Scientist: The target is kinesin light chain from Dikarya: MGNLARTYSDQGRLDEAEKLEVQVLDSRKRLLGDKHPDTLLSMGNLAATHRDLDRWQEAEDLATRCFFLRVKVLGKQHPKTLVALNRLVMIYEHNGKPEAAEVLKEGGTLKDASVV

The starting nanobody, numbered sequentially along its chain, is: QVQLVESGGGLAKPGGSLRLSCVATGTLFRIMPMGWYRQAPGKDRELVAEILPGGYIDYADSVKGRFTISRDDAKNAVYLQMSDLKSEDTAVYYCNIDAPYGRSFFSSSYDYWGQGTRVTVSS

This is the structural model for those sequences.
Amino acid sequence: MGNLARTYSDQGRLDEAEKLEVQVLDSRKRLLGDKHPDTLLSMGNLAATHRDLDRWQEAEDLATRCFFLRVKVLGKQHPKTLVALNRLVMIYEHNGKPEAAEVLKEGGTLKDASVV
Amino acid sequence: QVQLVESGGGLAKPGGSLRLSCVATGTLFRIMPMGWYRQAPGKDRELVAEILPGGYIDYADSVKGRFTISRDDAKNAVYLQMSDLKSEDTAVYYCNIDAPYGRSFFSSSYDYWGQGTRVTVSS
Repeated sequence: MGNLARTYSDQGRLDEAEKLEVQVLDSRKRLLGDKHPDTLLSMGNLAATHRDLDRWQEAEDLATRCFFLRVKVLGKQHPKTLVALNRLVMIYEHNGKPEAAEVLKEGGTLKDASVV
Repeated sequence: QVQLVESGGGLAKPGGSLRLSCVATGTLFRIMPMGWYRQAPGKDRELVAEILPGGYIDYADSVKGRFTISRDDAKNAVYLQMSDLKSEDTAVYYCNIDAPYGRSFFSSSYDYWGQGTRVTVSS
């Protein structure tokens, strides 16, 4: 099952993966709401696909939403919140926002939370 | 140092409208959860509306459909558009940065609050 997600990361298949992931996210928002764990998982997956497609601003928008919702729902030290934090930090660094990335790392307490 | 300055309060009639504004300085506004709280005389402070980075919005049930929160990251501002005002909306309204994290940027032990702006709804 994990190999299917990696297979979709191939060239050409990323565009197909993105299309499907947009539809899944929209459906989960409508049926389950923005805060549901499956909706948040879909946000993270689409953010990663946008990053892999070199669509860094769109990746930033979704990763931001996912991280702050996970903080609200699961707390800042939850493993899934820390995964979302690490993704958002890398995206901010790529997008020329190192001050914001540094604040998130310090405020997100990667050192204190024993980040995996 | 973080400062929050509220404005736009005042006297309104039932059914009327007001627009509250809050301008933040001394912070990286676009990565801050922002909210409006209110405190009526003799009551505890209660959440009115919250807006997270990335655009998630939550409202108290008592104001859904009547109030709208928004943010302008370029102006470091958060707004509360209040419509169909009722006497129970009479309160001091406070702008807040809700810091769900904060060690080197925010203290882990407190939120930032403005001084408040008074809203009075009476005939």

Colleague: All structures and binding effects here are computed from models rather than measured.

Scientist: Do Leu28Tyr in the binder's CDR1, with Tyr56Ser and Asp58Tyr in CDR2, reduce predicted affinity?

Colleague: Yes, it seems to fall sharply. Originally, Leu28 rests on the target's Glu99 and Val103, Tyr56 lies against its Asp34, Lys35, Leu69 and Lys72, and Asp58 grazes its Lys72. The variant has no reliable binding position. Serine cannot cover the surface that tyrosine does, which may matter, but the swaps come together.

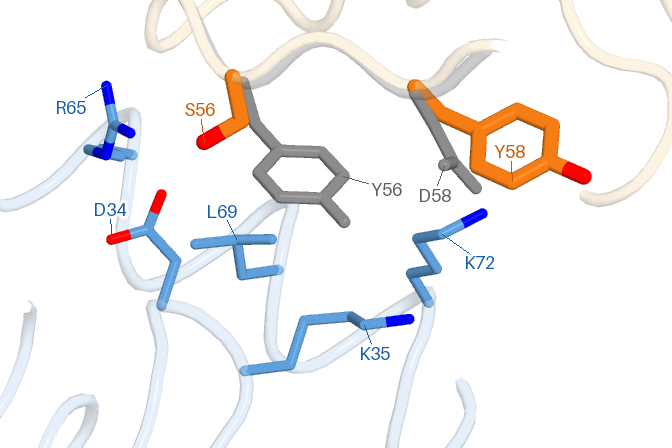
Tyr56Ser and Asp58Tyr near the target's Asp34, Lys35, Leu69 and Lys72, with old side chains gray, new ones orange and target residues blue. Throughout, dashed lines are the polar contacts of just the one model drawn; the text follows the consensus of the predictions, so the two can differ.

Scientist: Would Leu52Thr, in CDR2, help or hurt the interaction?

Colleague: Hurt, and badly, the predictions say. Leucine sits against the target's Phe68, whereas with threonine no convincing complex forms. A shorter, more polar side chain probably makes a poor partner for that aromatic ring.

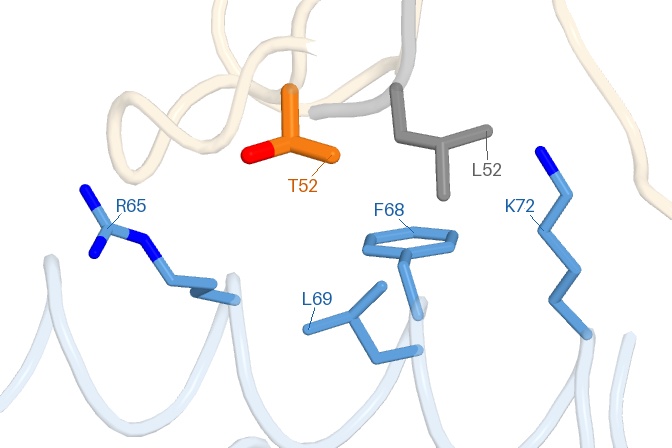
Leu52Thr beside the target's Phe68, Leu69 and Lys72.

Scientist: Consider Leu52Phe and Tyr56Trp, with Gly102Trp in CDR3. Do they raise, lower or preserve binding?

Colleague: They lower predicted binding greatly. Leu52 and Tyr56 already lie against the target, while Gly102 only brushes its Lys76 and Gly107. With all three enlarged, the binder finds no dependable placement. Crowding is plausible, though I can't say where.

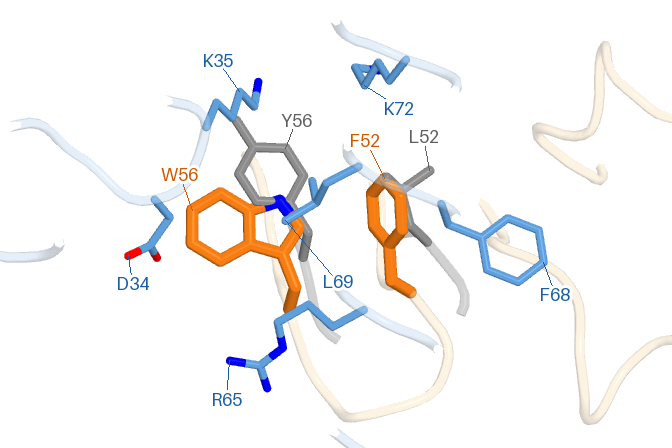
Tyr56Trp and Leu52Phe near the target's Lys35, Phe68, Leu69 and Lys72.

Scientist: What is the expected affinity change for the variant with Ile31Pro, Gly54Asp and Gly102Leu, one in each CDR?

Colleague: A large decrease. Ile31 nestles among the target's Tyr92, Ala100 and Val103, and Gly54's backbone hydrogen-bonds to its Arg65. No trustworthy arrangement remains after the swaps. Adding a proline and removing glycines both restrict the backbone, so the loops may no longer fit.

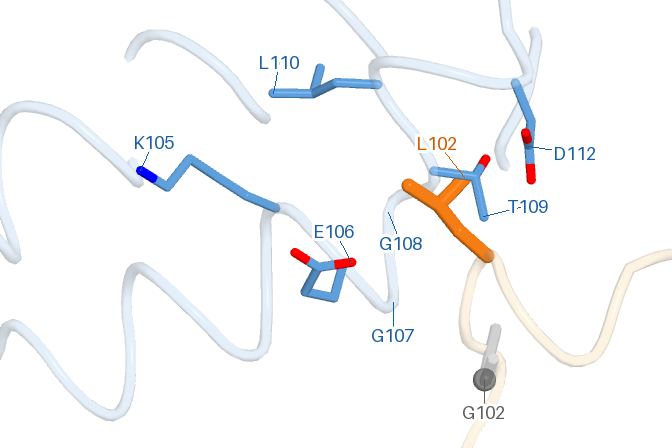
Gly102Leu near the target's Glu106, Gly107 and Gly108.

Scientist: Would Leu28Ile and Arg30Glu in CDR1, with Tyr101Val in CDR3, make the binder better?

Colleague: Probably, yes. Predicted binding improves, and this becomes the best design so far. Ile28 keeps the target's Glu99 and Val103 and adds Ala100. Arg30 sat near the target's Lys97, positive beside positive; Glu30 removes that pairing without making a stable contact. Position 101 trades the target's Phe68 and Gly107 for Phe67 and Leu104.

The binder also shifts, so its Ile31 reaches the target's Leu104 and its Ala99 backbone hydrogen-bonds to the target's Lys76. Less repulsion and better nonpolar packing could both contribute, but no swap is isolated.

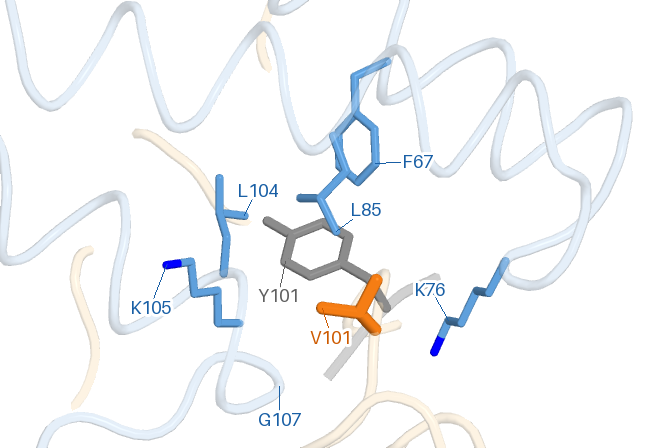
Tyr101Val near the target's Phe67, Leu104 and Gly107.

Scientist: Building on that, do Ile31Tyr, Gly54Ala and Tyr56Asn reduce affinity?

Colleague: Yes, steeply in the predictions. Ile31 is surrounded by the target's Tyr92, Ala100, Val103 and Leu104, Gly54 now just skims its Thr64 and Arg65, and Tyr56 holds its original patch. The variant cannot be placed reliably. Tyrosine may overfill the space at 31, or asparagine may cover too little at 56.

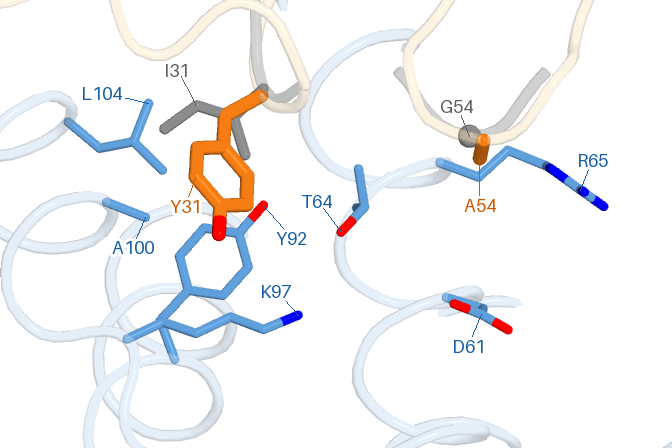
Ile31Tyr and Gly54Ala near the target's Thr64, Arg65, Tyr92, Ala100 and Leu104.

Scientist: Would Pro33Asp, in CDR1, help or hurt?

Colleague: It is predicted to hurt. Proline leans on the target's Phe68; aspartate instead forms a salt bridge with its Lys72. The binder moves, gaining a bridge from its Asp58 to the target's Lys35 but losing Ala99's hydrogen bond to the target's Lys76. Apparently the new charge pairs don't repay what is lost.

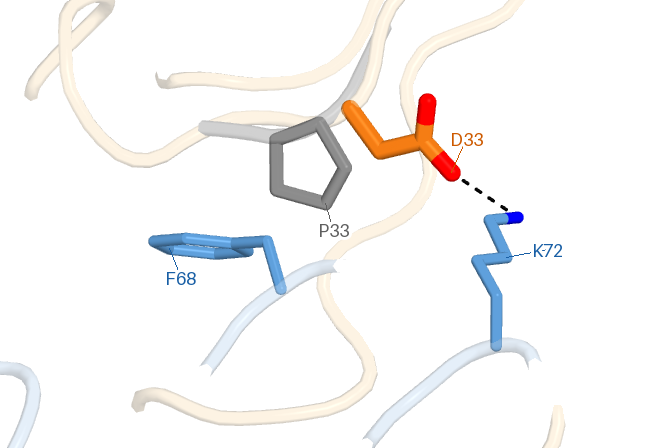
Pro33Asp beside the target's Phe68 and Lys72.

Scientist: Consider Ser109Gly, in CDR3. Does it raise, lower or preserve binding?

Colleague: It roughly preserves predicted binding. Neither residue touches the target consistently. Elsewhere, the binder's Pro100 loses the target's Val71 and its Val101 loses the target's Leu104, with little apparent cost. The best design so far keeps serine.

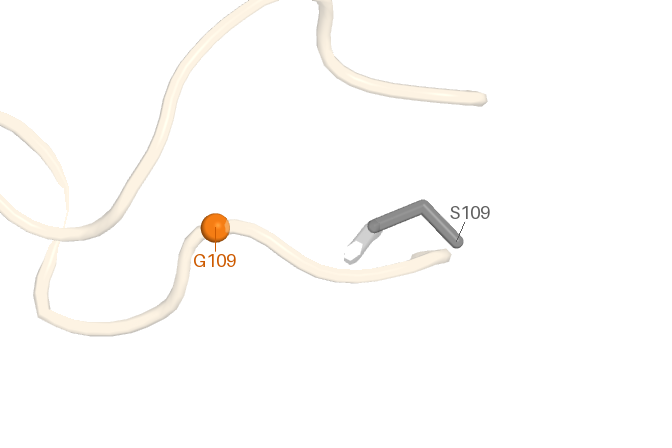
Ser109Gly, with no target residue close enough to draw.

Scientist: What is the expected affinity change for Leu52Val?

Colleague: A large decrease. Leu52 now touches the target's Leu69 as well as Phe68, and valine leaves no credible complex. Valine is nonpolar, so polarity alone can't account for the threonine result. Both are short and branch next to the backbone, suggesting that leucine's reach or shape matters.

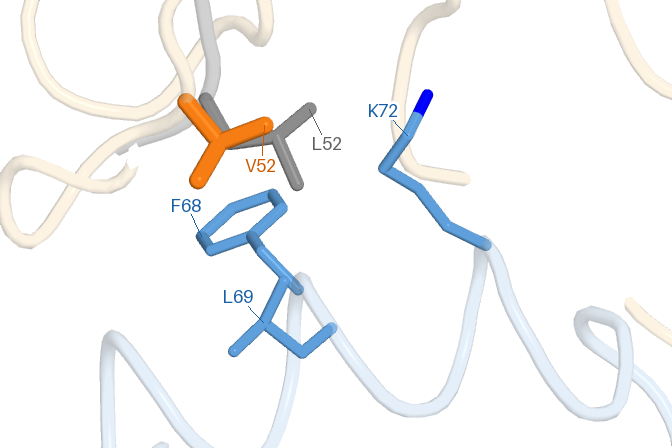
Leu52Val beside the target's Phe68, Leu69 and Lys72.

Scientist: Would Pro53Met, next door in CDR2, make the binder better?

Colleague: Probably not; predicted binding looks far worse. Pro53 also presses on the target's Phe68, and with methionine the binder has no settled position. Methionine is hydrophobic too, so proline's compact ring or its hold on the loop may be what counts.

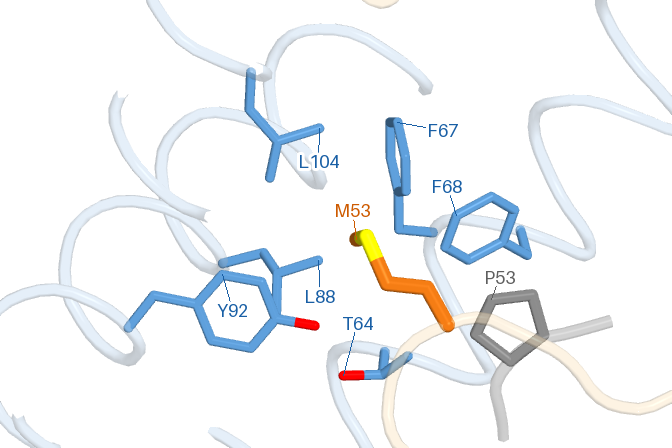
Pro53Met near the target's Thr64, Phe67, Phe68 and Tyr92.

Scientist: Do Thr27Ser in CDR1, with Ala99Asp and Gly102His in CDR3, reduce affinity?

Colleague: Yes, modelled affinity drops a long way. Thr27 has no regular partner, Ala99's backbone bonds to the target's Lys76, and Gly102 grazes its Glu106 and Gly107. The variant gives no dependable complex. Aspartate could in principle keep a backbone bond, so the contacts don't identify a cause.

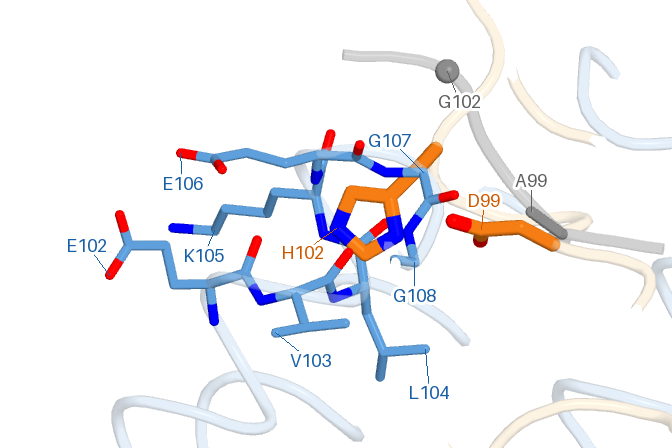
Gly102His and Ala99Asp near the target's Val103, Glu106 and Gly107.

Scientist: Would Gly26Ala in CDR1, with Leu52Ile and Gly54Tyr, help or hurt?

Colleague: Hurt considerably, by prediction. Gly26 makes no lasting contact, Leu52 sits on the target's Phe68 and Leu69, and Gly54 skims its Thr64 and Arg65. The variant's placement is unresolved. Isoleucine branches early like valine, which fits the shape argument, but a bulky tyrosine at 54 could equally be responsible.

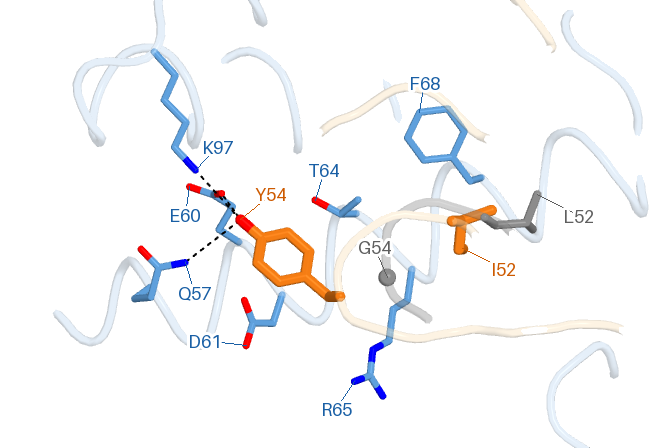
Gly54Tyr and Leu52Ile near the target's Thr64, Arg65 and Phe68.

Scientist: Consider Met32Pro, in CDR1. Does it raise, lower or preserve binding?

Colleague: It lowers predicted binding severely. Met32 hardly reaches the target's Val103, yet proline leaves no convincing fit. So light a contact can't readily explain that. Proline may distort the backbone between the binder's Ile31 and Pro33, both of which lie against the target.

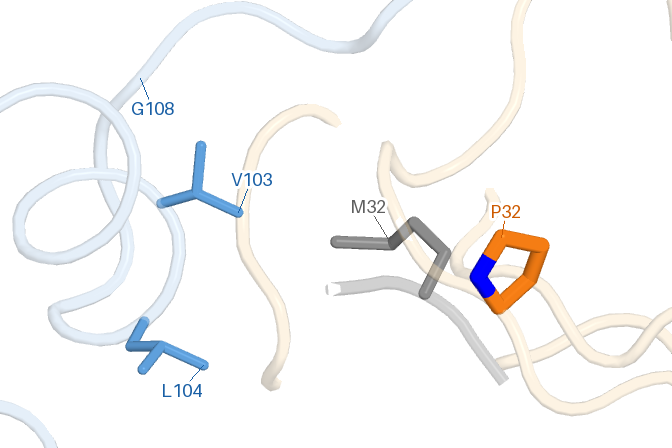
Met32Pro near the target's Val103, Leu104 and Gly108.

Scientist: What is the expected affinity change for Ile31Phe, with Pro100Arg and Ser109Ile in CDR3?

Colleague: A large decrease. Ile31 occupies the patch around the target's Tyr92 and Leu104, Pro100 rests on its Phe68 and Val71, and Ser109 has no consistent contact. No reliable complex emerges. Phenylalanine could be too bulky, or arginine ill-suited to a nonpolar surface; their effects can't be separated.

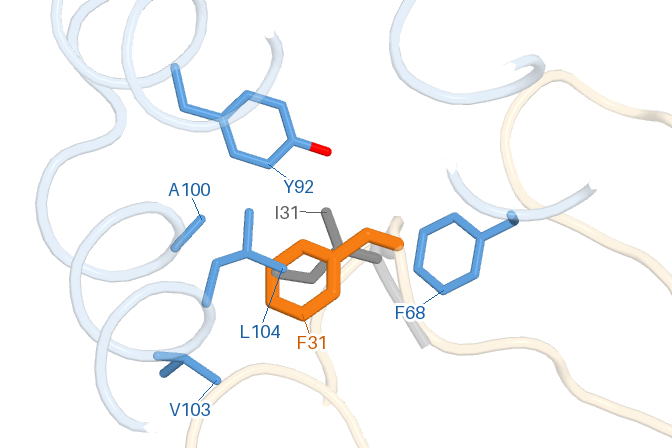
Ile31Phe among the target's Phe68, Tyr92, Ala100, Val103 and Leu104.

Scientist: Would Tyr56Arg, Pro100Phe and Ser109Thr make the binder better?

Colleague: Probably not; the prediction is much worse, with no well-defined binding position. Arginine would put positive charge where Tyr56 meets the target's Lys35 and Lys72, and phenylalanine adds bulk where Pro100 meets its Phe68 and Val71. Either might interfere, while Ser109 has no stable contact to lose.

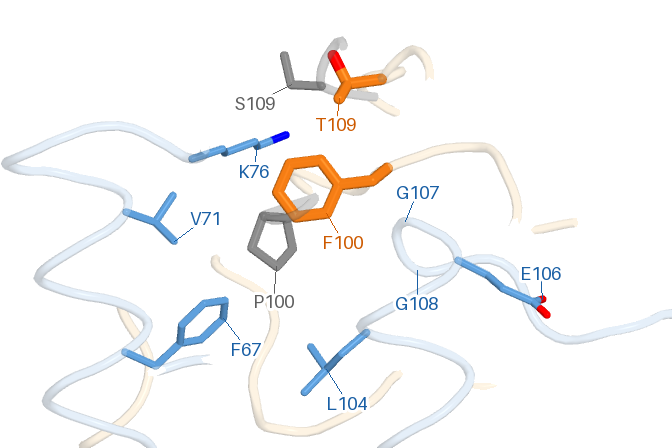
Pro100Phe and Ser109Thr, with the target's Phe67, Val71, Lys76 and Leu104.

Scientist: Do Ile57Thr in CDR2, with Asp98Asn and Ser107Gly in CDR3, reduce affinity?

Colleague: No, predicted affinity rises, making this the best design so far. None of these positions holds a contact with the target, before or after. The binder shifts, bringing its Glu30 against the target's Lys97, while Ala99 loses its bond to the target's Lys76 and Pro100 leaves the target's Phe68. The contacts don't explain the gain well; altered loop shape is one possibility.

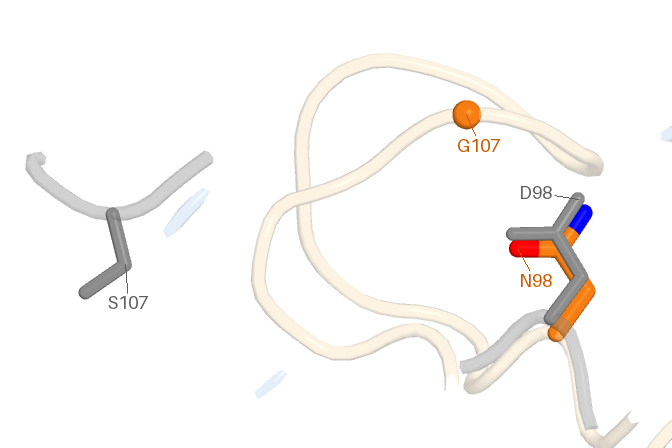
Ser107Gly and Asp98Asn, with no target residue close enough to draw.

Scientist: On that design, would Val101Leu help or hurt?

Colleague: It is predicted to help, and is kept. Val101 by now touches the target's Gly107, whereas leucine lies against its Val71 and Lys72. The binder shifts again, placing its Phe105 against the target's Phe67 and Lys76, and its Phe106 against the target's Val103. The longer side chain seems to suit valine and the hydrocarbon stem of lysine, and may help seat the rest of CDR3.

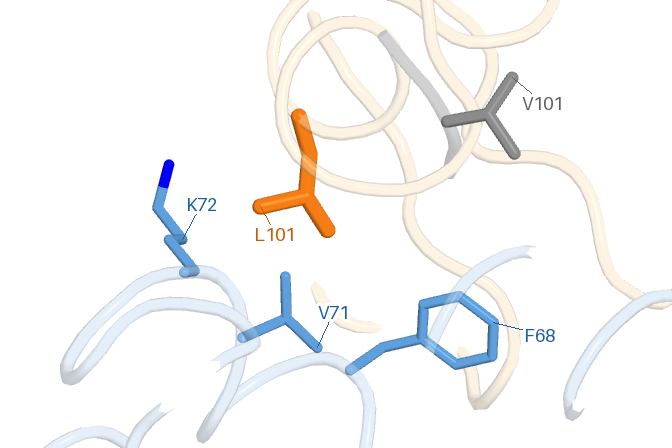
Val101Leu beside the target's Phe68, Val71 and Lys72.

Scientist: Which design is best overall?

Colleague: That last one, carrying Leu28Ile, Arg30Glu, Ile57Thr, Asp98Asn, Ser107Gly and leucine in place of Tyr101. It is predicted to bind far better than the start, with a confidently modelled interface.

Its sequence is: QVQLVESGGGLAKPGGSLRLSCVATGTIFEIMPMGWYRQAPGKDRELVAEILPGGYTDYADSVKGRFTISRDDAKNAVYLQMSDLKSEDTAVYYCNINAPLGRSFFGSSYDYWGQGTRVTVSS

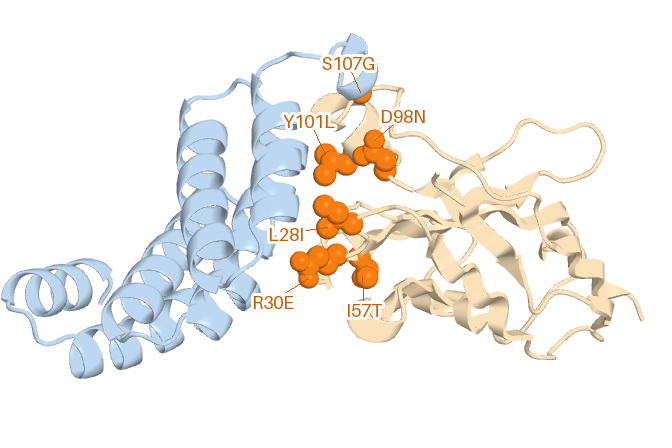
The final complex, with the target pale blue, the binder pale orange and side chains that differ from the start as orange spheres.

Scientist: So what does this target want from a binder?

Colleague: The predictions favor closely fitted nonpolar side chains on its helices. The binder's Pro33, Leu52 and Pro53 gather around the target's Phe68, and even a lone swap at any of them lowers predicted binding. Aliphatic Ile28 and Ile31 cover the target's Ala100 and Val103, while aromatic Tyr56 spans its Asp34, Lys35, Leu69 and Lys72. In CDR3, leucine is favored over valine at 101, with Phe105 and Phe106 covering the target's Phe67, Val71, Val103 and Leu104.

Polar contacts complete the modelled interface. The binder's Glu30 and Glu50 form salt bridges with the target's Lys97 and Lys72 respectively, although Glu30 also sits near the target's like-charged Glu60. The backbones of Gly54 and Phe105 hydrogen-bond to the target's Arg65 and Lys76.

The predictions argue against shortening Leu52, replacing Pro53 with methionine, putting proline at 32, or trading Pro33's packing for a salt bridge. Variants replacing the binder's Ile31, Gly54, Tyr56, Pro100 or Gly102 also fare poorly, but always alongside other swaps, so keeping those residues is a more tentative preference.